Reshaping a minibinder for a carboxypeptidase regulatory-like domain

The chemical problem at this site was how to cover a hydrophobic patch without mistreating its polar border. The target, a carboxypeptidase regulatory-like domain-containing protein from Planctomycetaceae, presents leucine, isoleucine and phenylalanine on its strands, with glutamines and acidic side chains close by. A binder lying across them has to shield the nonpolar surface while compensating any polar group it cuts off from water.

Target sequence: METPEKPADTASVSGKVTLNGSPVTSGQVGLYSVDYGTLIQGDLDKKGEFTIADPVAPGDYQVFFIGTKGMPDKYISETSSDYIVTVKDEANQLTIDIKS

Starting binder, 82 residues: SPRIEIPLSEEEREDLEENWDYLVKRFGLKPDGKYEEKSIRLIPEKNGGKLVIEGYSRRELRRHRQFIEMFLNYLKKEREAQ

The predicted pose of the binder on its target:
Amino acid sequence: METPEKPADTASVSGKVTLNGSPVTSGQVGLYSVDYGTLIQGDLDKKGEFTIADPVAPGDYQVFFIGTKGMPDKYISETSSDYIVTVKDEANQLTIDIKS
Amino acid sequence: SPRIEIPLSEEEREDLEENWDYLVKRFGLKPDGKYEEKSIRLIPEKNGGKLVIEGYSRRELRRHRQFIEMFLNYLKKEREAQ
Repeated sequence: METPEKPADTASVSGKVTLNGSPVTSGQVGLYSVDYGTLIQGDLDKKGEFTIADPVAPGDYQVFFIGTKGMPDKYISETSSDYIVTVKDEANQLTIDIKS
Repeated sequence: SPRIEIPLSEEEREDLEENWDYLVKRFGLKPDGKYEEKSIRLIPEKNGGKLVIEGYSRRELRRHRQFIEMFLNYLKKEREAQ
């Protein structure tokens, strides 16, 4: 039996995204784990809120975005992003505030 | 050299054609989808096509496949929301 490459997906993740203080209300937020090699995503609603549909492995994730207006270029790629969030083995409510 | 090929429906190929500038910018490539040994190429085929990604490590290619799948899903949602 092969050992899993990453820990069990035991956390839940939701949150809110702002850009310069204003909710980001379209597109998707992405989370990338260098440690696990995984990319996950959530849709941004009209309040700038998101929920990751599936359970998430606890760990550190780089934040990036797909289809968001006005987002600094470094945040449209998971490899250039310097914004890191920590997902704990619990229910997570993330506050992601991007400045341009 | 490692490479991946992502089969595309006709709608997915059209979505990537319409959003090509965004895609190449995200990968740090020139508008033709190339920079040095790295490339992303959109190849039309009957009723669809494929996206070919080369010049990256196998680990990078796995991540790029995941990103393309996310990007295609986003574009599908945008198209269906019209």

All structures and outcomes described here were computed, and none was measured in an experiment.

In the starting model, the binder's second helix laid Gln66, Phe67, Met70, Phe71 and Tyr74 across the target patch formed by Leu39, Phe64 and Ile66. Around it, binder Arg26 and Arg63 formed salt bridges with target Glu78, Lys25 with target Asp73, and Lys77 with target Asp43. Every replacement below was made in the binder, and each design was built on and compared with the incumbent, the best design up to that point.

1. With p.Gln66Ser and p.Lys77Arg in place on the second helix, the binder was predicted to underperform the incumbent, still the starting design. Gln66 had rested against target Leu39, which the shorter serine only grazed. Arg77 kept the salt bridge to target Asp43, and binder Tyr22 gained a hydrogen bond to the target's Phe65 backbone. Poorer coverage of Leu39 seemed the likelier cost, although the replacements were not tested separately.

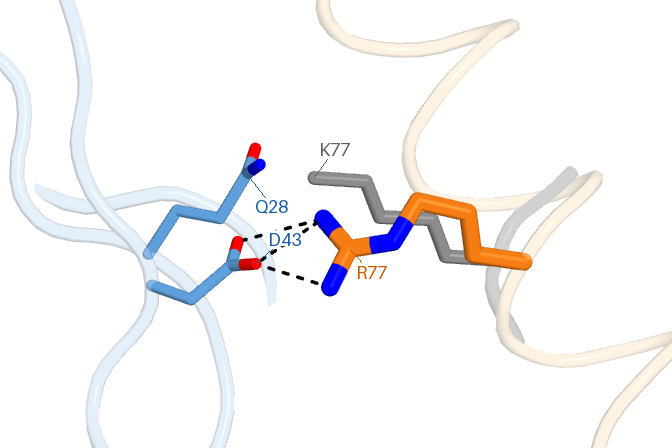
The p.Lys77Arg replacement beside target Gln28 and Asp43, with the old side chain gray, the new one orange and target residues blue, as in all the close-ups. In every panel, a dashed line is a polar contact in that particular model; the text goes by what most predictions agree on, which may be fewer bonds.

2. The p.Phe67His variant looked like a far worse binder than the incumbent in the prediction. Phe67, in the middle of the second helix, had lain against target Phe64 and Ile66, whereas the histidine variant could not be placed reliably. Imidazole is smaller and more polar than a phenyl ring, and in this background it may not have recovered the cost of shedding its water.

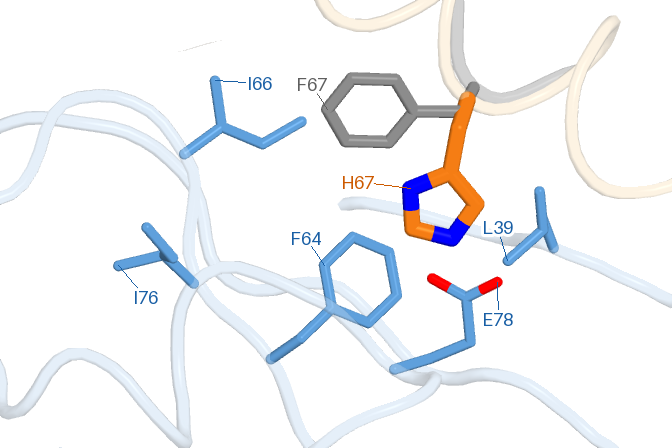
The p.Phe67His replacement with target Leu39, Phe64, Ile66, Ile76 and Glu78.

3. Following p.Arg59Lys, the binder was expected to hold the target about as strongly as before. Arg59, early in the second helix, had donated a hydrogen bond to the backbone of target Val34, and lysine found no lasting partner. That peripheral bond was apparently worth little, as is common where water competes freely. The incumbent stayed.

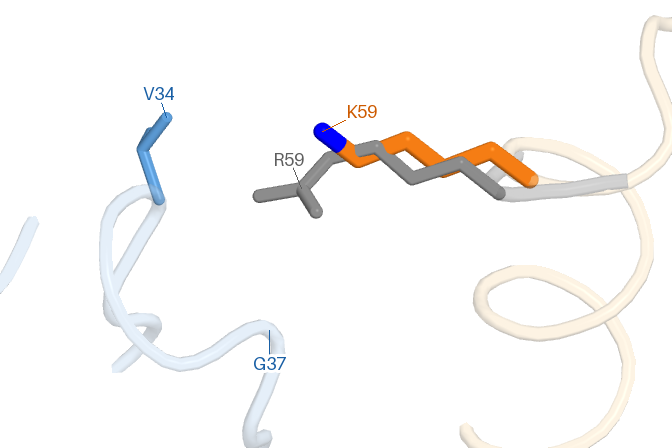
The p.Arg59Lys replacement near target Val34 and Gly37.

4. If I had to sum up the prediction for p.Gln66Met with p.Tyr74Ala, it would be much worse. On the second helix, Gln66 had covered target Leu39, while Tyr74 had spread over target Gln28, Ile66 and Gly67. The variant gave no dependable bound model. Methionine is a reasonable neighbor for leucine, so I suspected the surface left bare by alanine, though either replacement could have contributed.

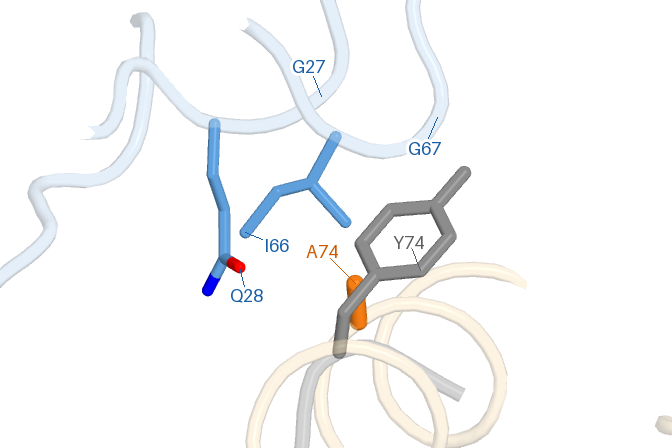
The p.Tyr74Ala replacement facing target Gly27, Gln28, Ile66 and Gly67.

5. Under p.Lys25His and p.Tyr74Leu, the modelled interface became far weaker. Lys25, on the first helix, had lain along target Ile76 and paired its charge with Asp73. Histidine is shorter and mostly uncharged at neutral pH, and branched leucine is an imperfect substitute for the flat ring that had covered target Gln28 and Gly67. The binding mode became uncertain, and the blame could not be divided.

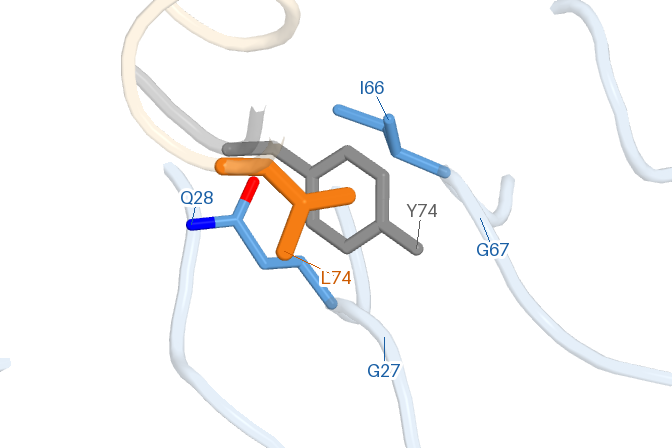
The p.Tyr74Leu replacement with target Gly27, Gln28, Ile66 and Gly67.

6. With p.Arg26Tyr in place on the first helix, the binder was predicted to outperform the incumbent. Arginine had offered a salt bridge to target Glu78. Tyrosine hydrogen-bonded to that residue instead and lay against both Ser77 and Glu78 in the target loop, while binder Tyr22 picked up a bond to the target's Phe65 backbone. Since binder Arg63 already balanced Glu78, a ring that added surface contact was plausibly more useful than another positive charge. This design became the incumbent.

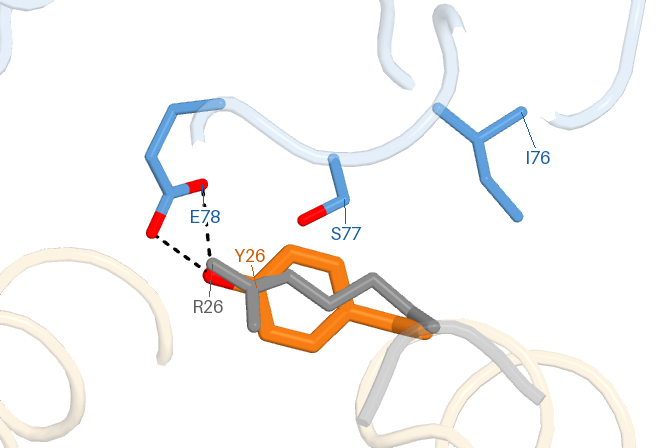
The p.Arg26Tyr replacement beside target Ile76, Ser77 and Glu78.

7. The variant carrying p.Glu18Asp and p.His64Leu was modelled as a far worse binder than the incumbent. Neither position, on the first and second helices respectively, touched the target consistently before or after. Elsewhere, binder Tyr26 lost its packing against target Glu78 and Arg59 its bond to target Val34, while Arg63 gained contact with target Thr79. The helices may have shifted, but the contacts did not really explain so large a loss.

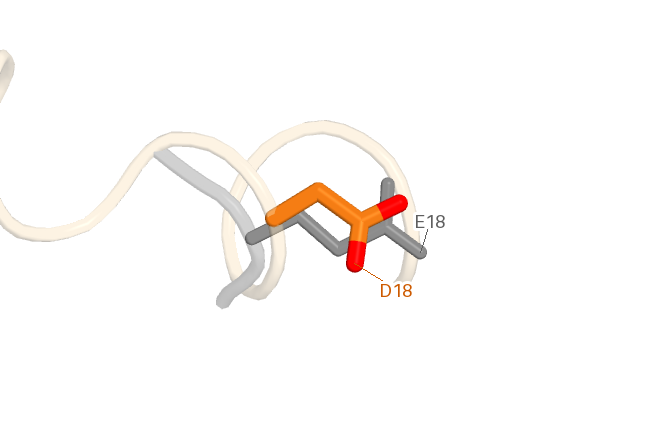
The p.Glu18Asp replacement, with no target residue close enough to draw.

8. Following p.Tyr74Phe, the predicted binding was about as strong as before. Phenylalanine preserved the second helix's contacts with target Gln28, Ile66 and Gly67 and also reached Gly27. The tyrosine hydroxyl therefore seemed dispensable, with the ring supplying the useful coverage. The incumbent kept its tyrosine.

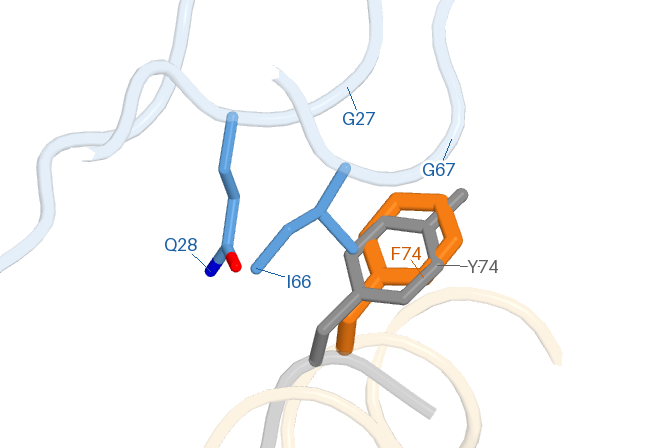
The p.Tyr74Phe replacement over target Gly27, Gln28, Ile66 and Gly67.

9. The computed verdict on p.Arg63Met was, in short, much worse. From the second helix, Arg63 had leaned on target Tyr32 and formed a salt bridge with Glu78. Methionine offers a long, flexible chain but neither charge nor hydrogen-bond donors, and no convincing complex emerged. With Arg26 already gone, this replacement removed the remaining countercharge for target Glu78, which probably mattered.

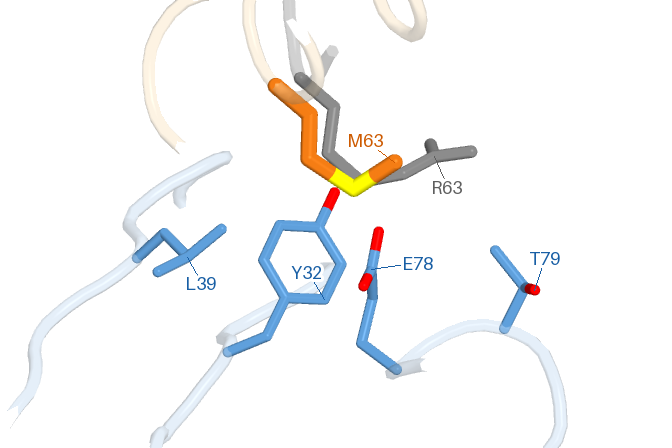
The p.Arg63Met replacement among target Tyr32, Leu39, Glu78 and Thr79.

10. Under p.Tyr26Arg and p.Gln66Glu, the interface was predicted to become far weaker. The restored Arg26 regained its salt bridge to target Glu78, touched Ser77 and bonded to the Ile76 backbone. In the incumbent, Gln66 had packed against target Leu39 and hydrogen-bonded to the backbone at Gly37 and Leu39, but glutamate scarcely reached either. A carboxylate cannot donate to backbone carbonyls and is costly to bury, which may have compounded the reversal of an earlier gain.

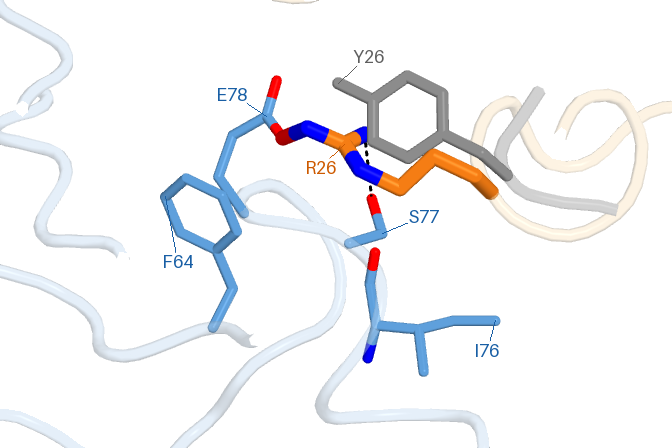
The p.Tyr26Arg replacement with target Phe64, Ile76, Ser77 and Glu78.

11. With p.Phe67His and p.Tyr74Gln together on the second helix, the binder outperformed the incumbent in the prediction. His67 retained phenylalanine's contacts with target Phe64 and Ile66 and added a hydrogen bond to Glu78. Gln74 gave up target Gly67 but lay against Gly27, Gln28 and Ile66, hydrogen-bonding to Gln28. Binder Met70 gained a backbone hydrogen bond to that same glutamine and contact with target Ile40. Binder Tyr22 traded its bonds to the target backbone for packing on Ile76, and Gln66 lost its bond to target Leu39.

Histidine had fared badly in design 2, which had Arg26 and Tyr74, so its value evidently depended on its surroundings. A slight reseating of the helix may have let both polar groups find partners here. Neither replacement could take sole credit, and both passed into the new incumbent.

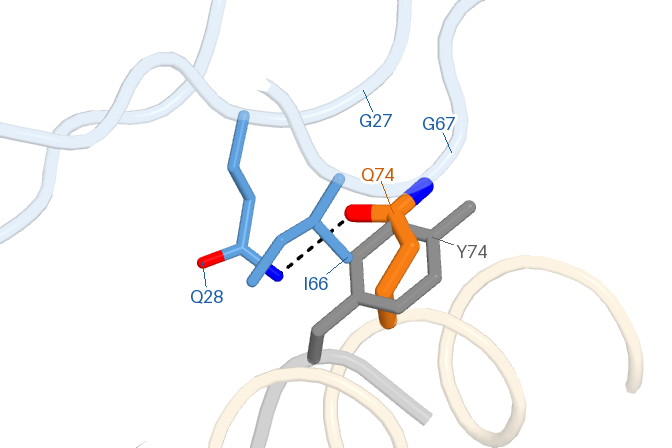
The p.Tyr74Gln replacement beside target Gly27, Gln28, Ile66 and Gly67.

12. The p.Lys34Tyr variant looked, by computation, like a better binder than the incumbent. Position 34 lies on the binder's second strand, and neither side chain made a persistent contact with the target. Tyrosine favors strands and might have steadied the fold, but the contacts offered no explanation. The replacement was carried forward.

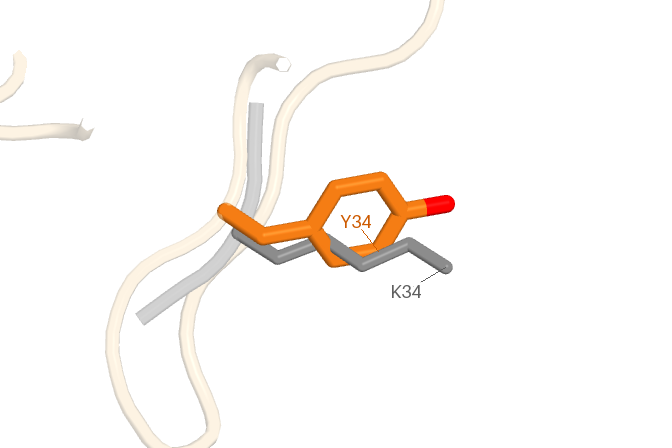
The p.Lys34Tyr replacement, with no target residue within drawing range.

13. Following p.Lys25Trp, the binder was expected to bind much more weakly. Tryptophan still touched target Ile76 and reached Ser77, but the first helix lost its salt bridge to Asp73. Binder Tyr22, Met70 and Phe71 also came away from target Ile76, Ile40 and Ile66 respectively, although Met70 gained Phe64. The bulky indole seemed to have both removed a useful charge and disturbed the fit farther away.

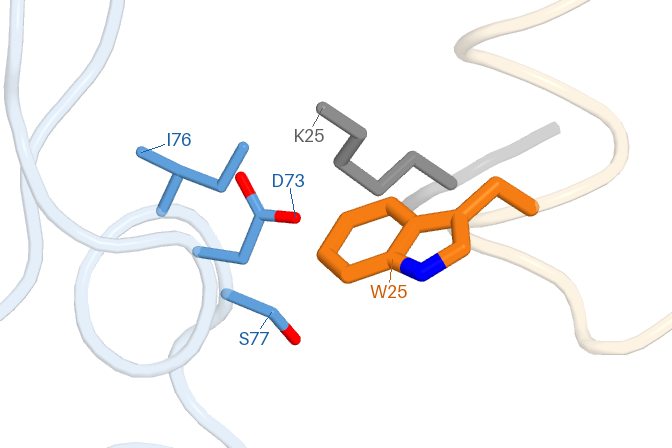
The p.Lys25Trp replacement near target Asp73, Ile76 and Ser77.

14. Put briefly, the forecast for p.Met70Tyr was far worse. Met70 sat at the center of the second helix's binding face, fitted against target Leu39, Ile40, Gln41 and Ile66, with its backbone bonded to Gln28. With tyrosine, the model no longer settled on a trustworthy arrangement. A rigid ring probably could not follow a surface to which the slender, flexible thioether had adapted.

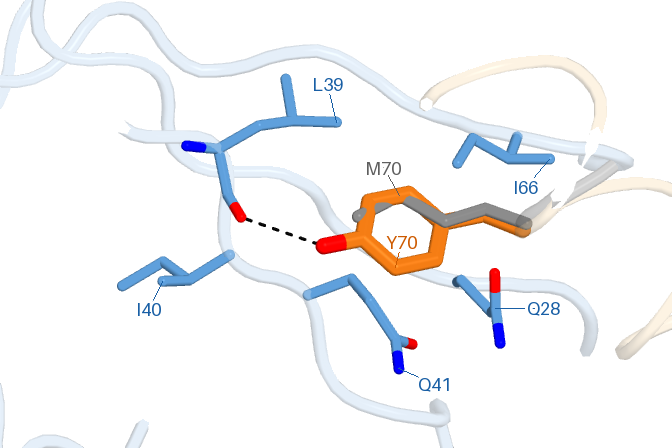
The p.Met70Tyr replacement amid target Gln28, Leu39, Ile40, Gln41 and Ile66.

15. Under p.Arg63Tyr, the computed interface became much weaker. Arginine's contact with target Tyr32 and salt bridge to Glu78 gave way to a complex too uncertain to interpret. The same exchange had helped at position 26, beside the same glutamate, but there it had left Arg63 to supply the charge. Here no salt-bridge partner remained.

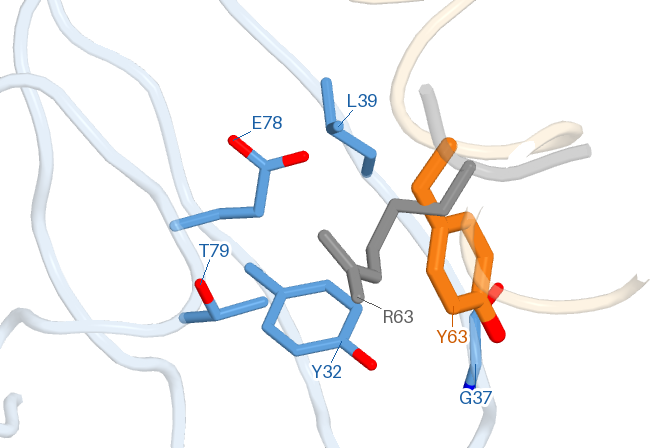
The p.Arg63Tyr replacement with target Tyr32, Gly37, Leu39, Glu78 and Thr79.

16. With p.Tyr26Ile and p.Arg63Ile in place, the binder was predicted to fall far short of the incumbent. Ile26 touched target Ile76 and made a backbone hydrogen bond to Ser77, but lost tyrosine's bond to Glu78. Ile63 packed against target Tyr32, Leu39 and Glu78 without a salt bridge, and binder Arg62 picked up the target's Gly37 backbone. Together, the isoleucines appeared to leave the carboxylate covered yet poorly compensated.

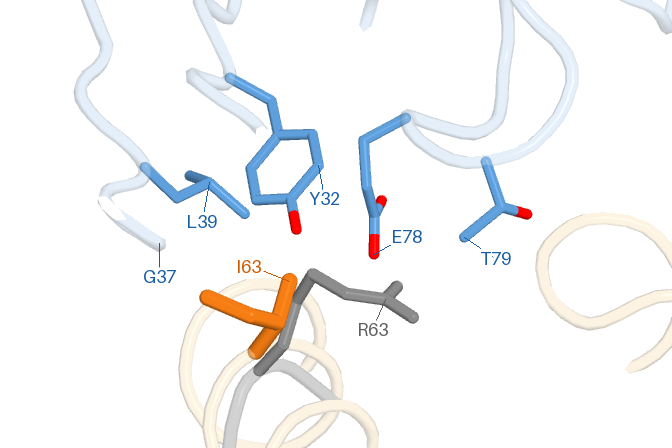
The p.Arg63Ile replacement among target Tyr32, Gly37, Leu39, Glu78 and Thr79.

17. The variant with p.Tyr22Val and p.Arg63Lys came out of the modelling as a far worse binder. Tyr22, on the first helix, had rested on target Ile76, and Arg63 had engaged target Tyr32 and Glu78. No reliable placement was found afterwards. Lysine keeps the charge but lacks the reach and flat geometry of guanidinium, so charge alone may not have sufficed. The much smaller valine could equally have been responsible.

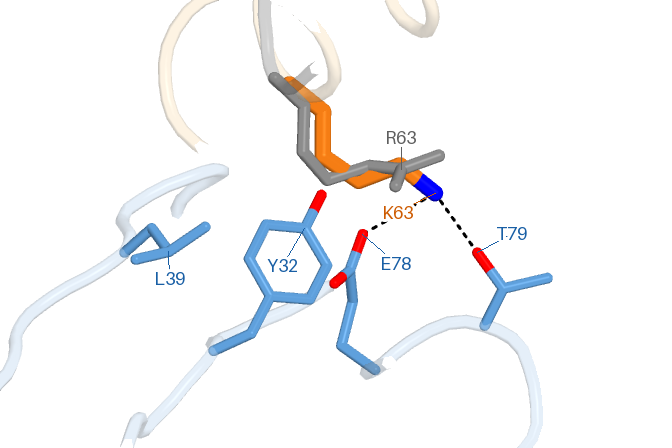
The p.Arg63Lys replacement near target Tyr32, Leu39, Glu78 and Thr79.

18. Following p.Gln74Leu and p.Lys77Asp, late in the second helix, predicted binding was far weaker. Leucine kept the packing against target Gly27, Gln28 and Ile66 but could not hydrogen-bond to Gln28. Binder Met70 lost its own bond to that residue and its contact with target Ile40. Asp77 abandoned the salt bridge to target Asp43 and presumably repelled it. Either loss could have driven the result.

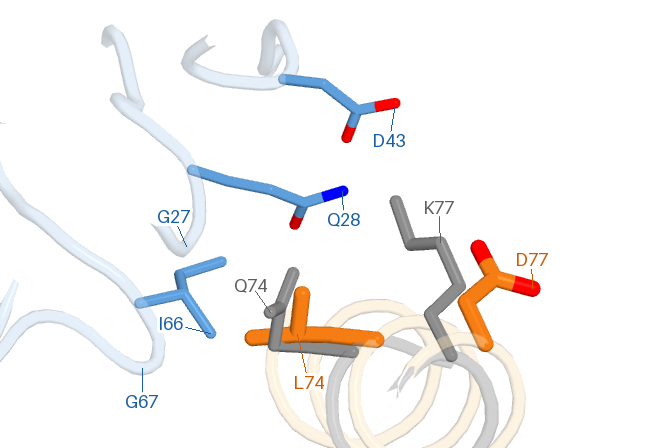
The p.Gln74Leu and p.Lys77Asp replacements with target Gly27, Gln28, Asp43, Ile66 and Gly67.

The best overall was design 12, carrying p.Arg26Tyr, p.Lys34Tyr, p.Phe67His and p.Tyr74Gln. It was predicted to be far better than the starting binder, and its interface was modelled with confidence.

Final binder: SPRIEIPLSEEEREDLEENWDYLVKYFGLKPDGYYEEKSIRLIPEKNGGKLVIEGYSRRELRRHRQHIEMFLNQLKKEREAQ

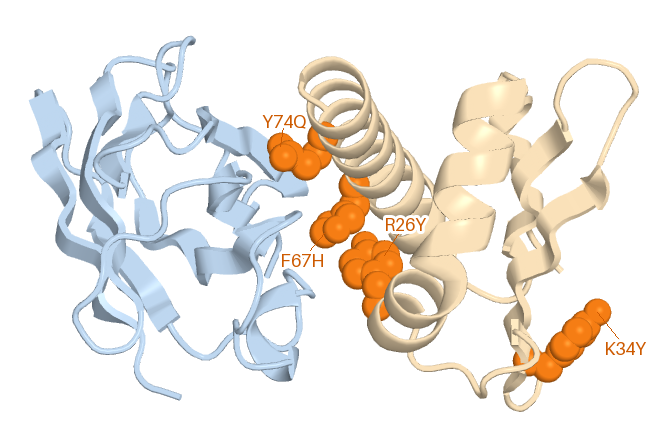
The whole final complex, with the target pale blue, the binder pale orange and the side chains that differ from the start as orange spheres.

The predictions favored a closely fitted hydrophobic center, with flexible Met70 and neighboring Phe71 over the target's strands and Gln66 long enough to cover target Leu39. Around target Glu78, they favored Arg63 for charge and Tyr26 for packing and hydrogen bonding. His67 was favored only in the company of Tyr26 and Gln74. Position 74 accepted an aromatic ring alongside Phe67, or glutamine bonded to target Gln28 alongside His67. At the rim, the preferred designs kept Lys25 opposite target Asp73, Tyr22 on target Ile76 and a positive residue at 77 opposite target Asp43. Away from the interface, Tyr34 helped for reasons unknown.

The predictions argued most directly against bulky rings at 25 and 70 and against removing the charge at 63. Less certainly, because they came from paired replacements, they disfavored serine at 66, acids at 66 or 77, and alanine or leucine at 74.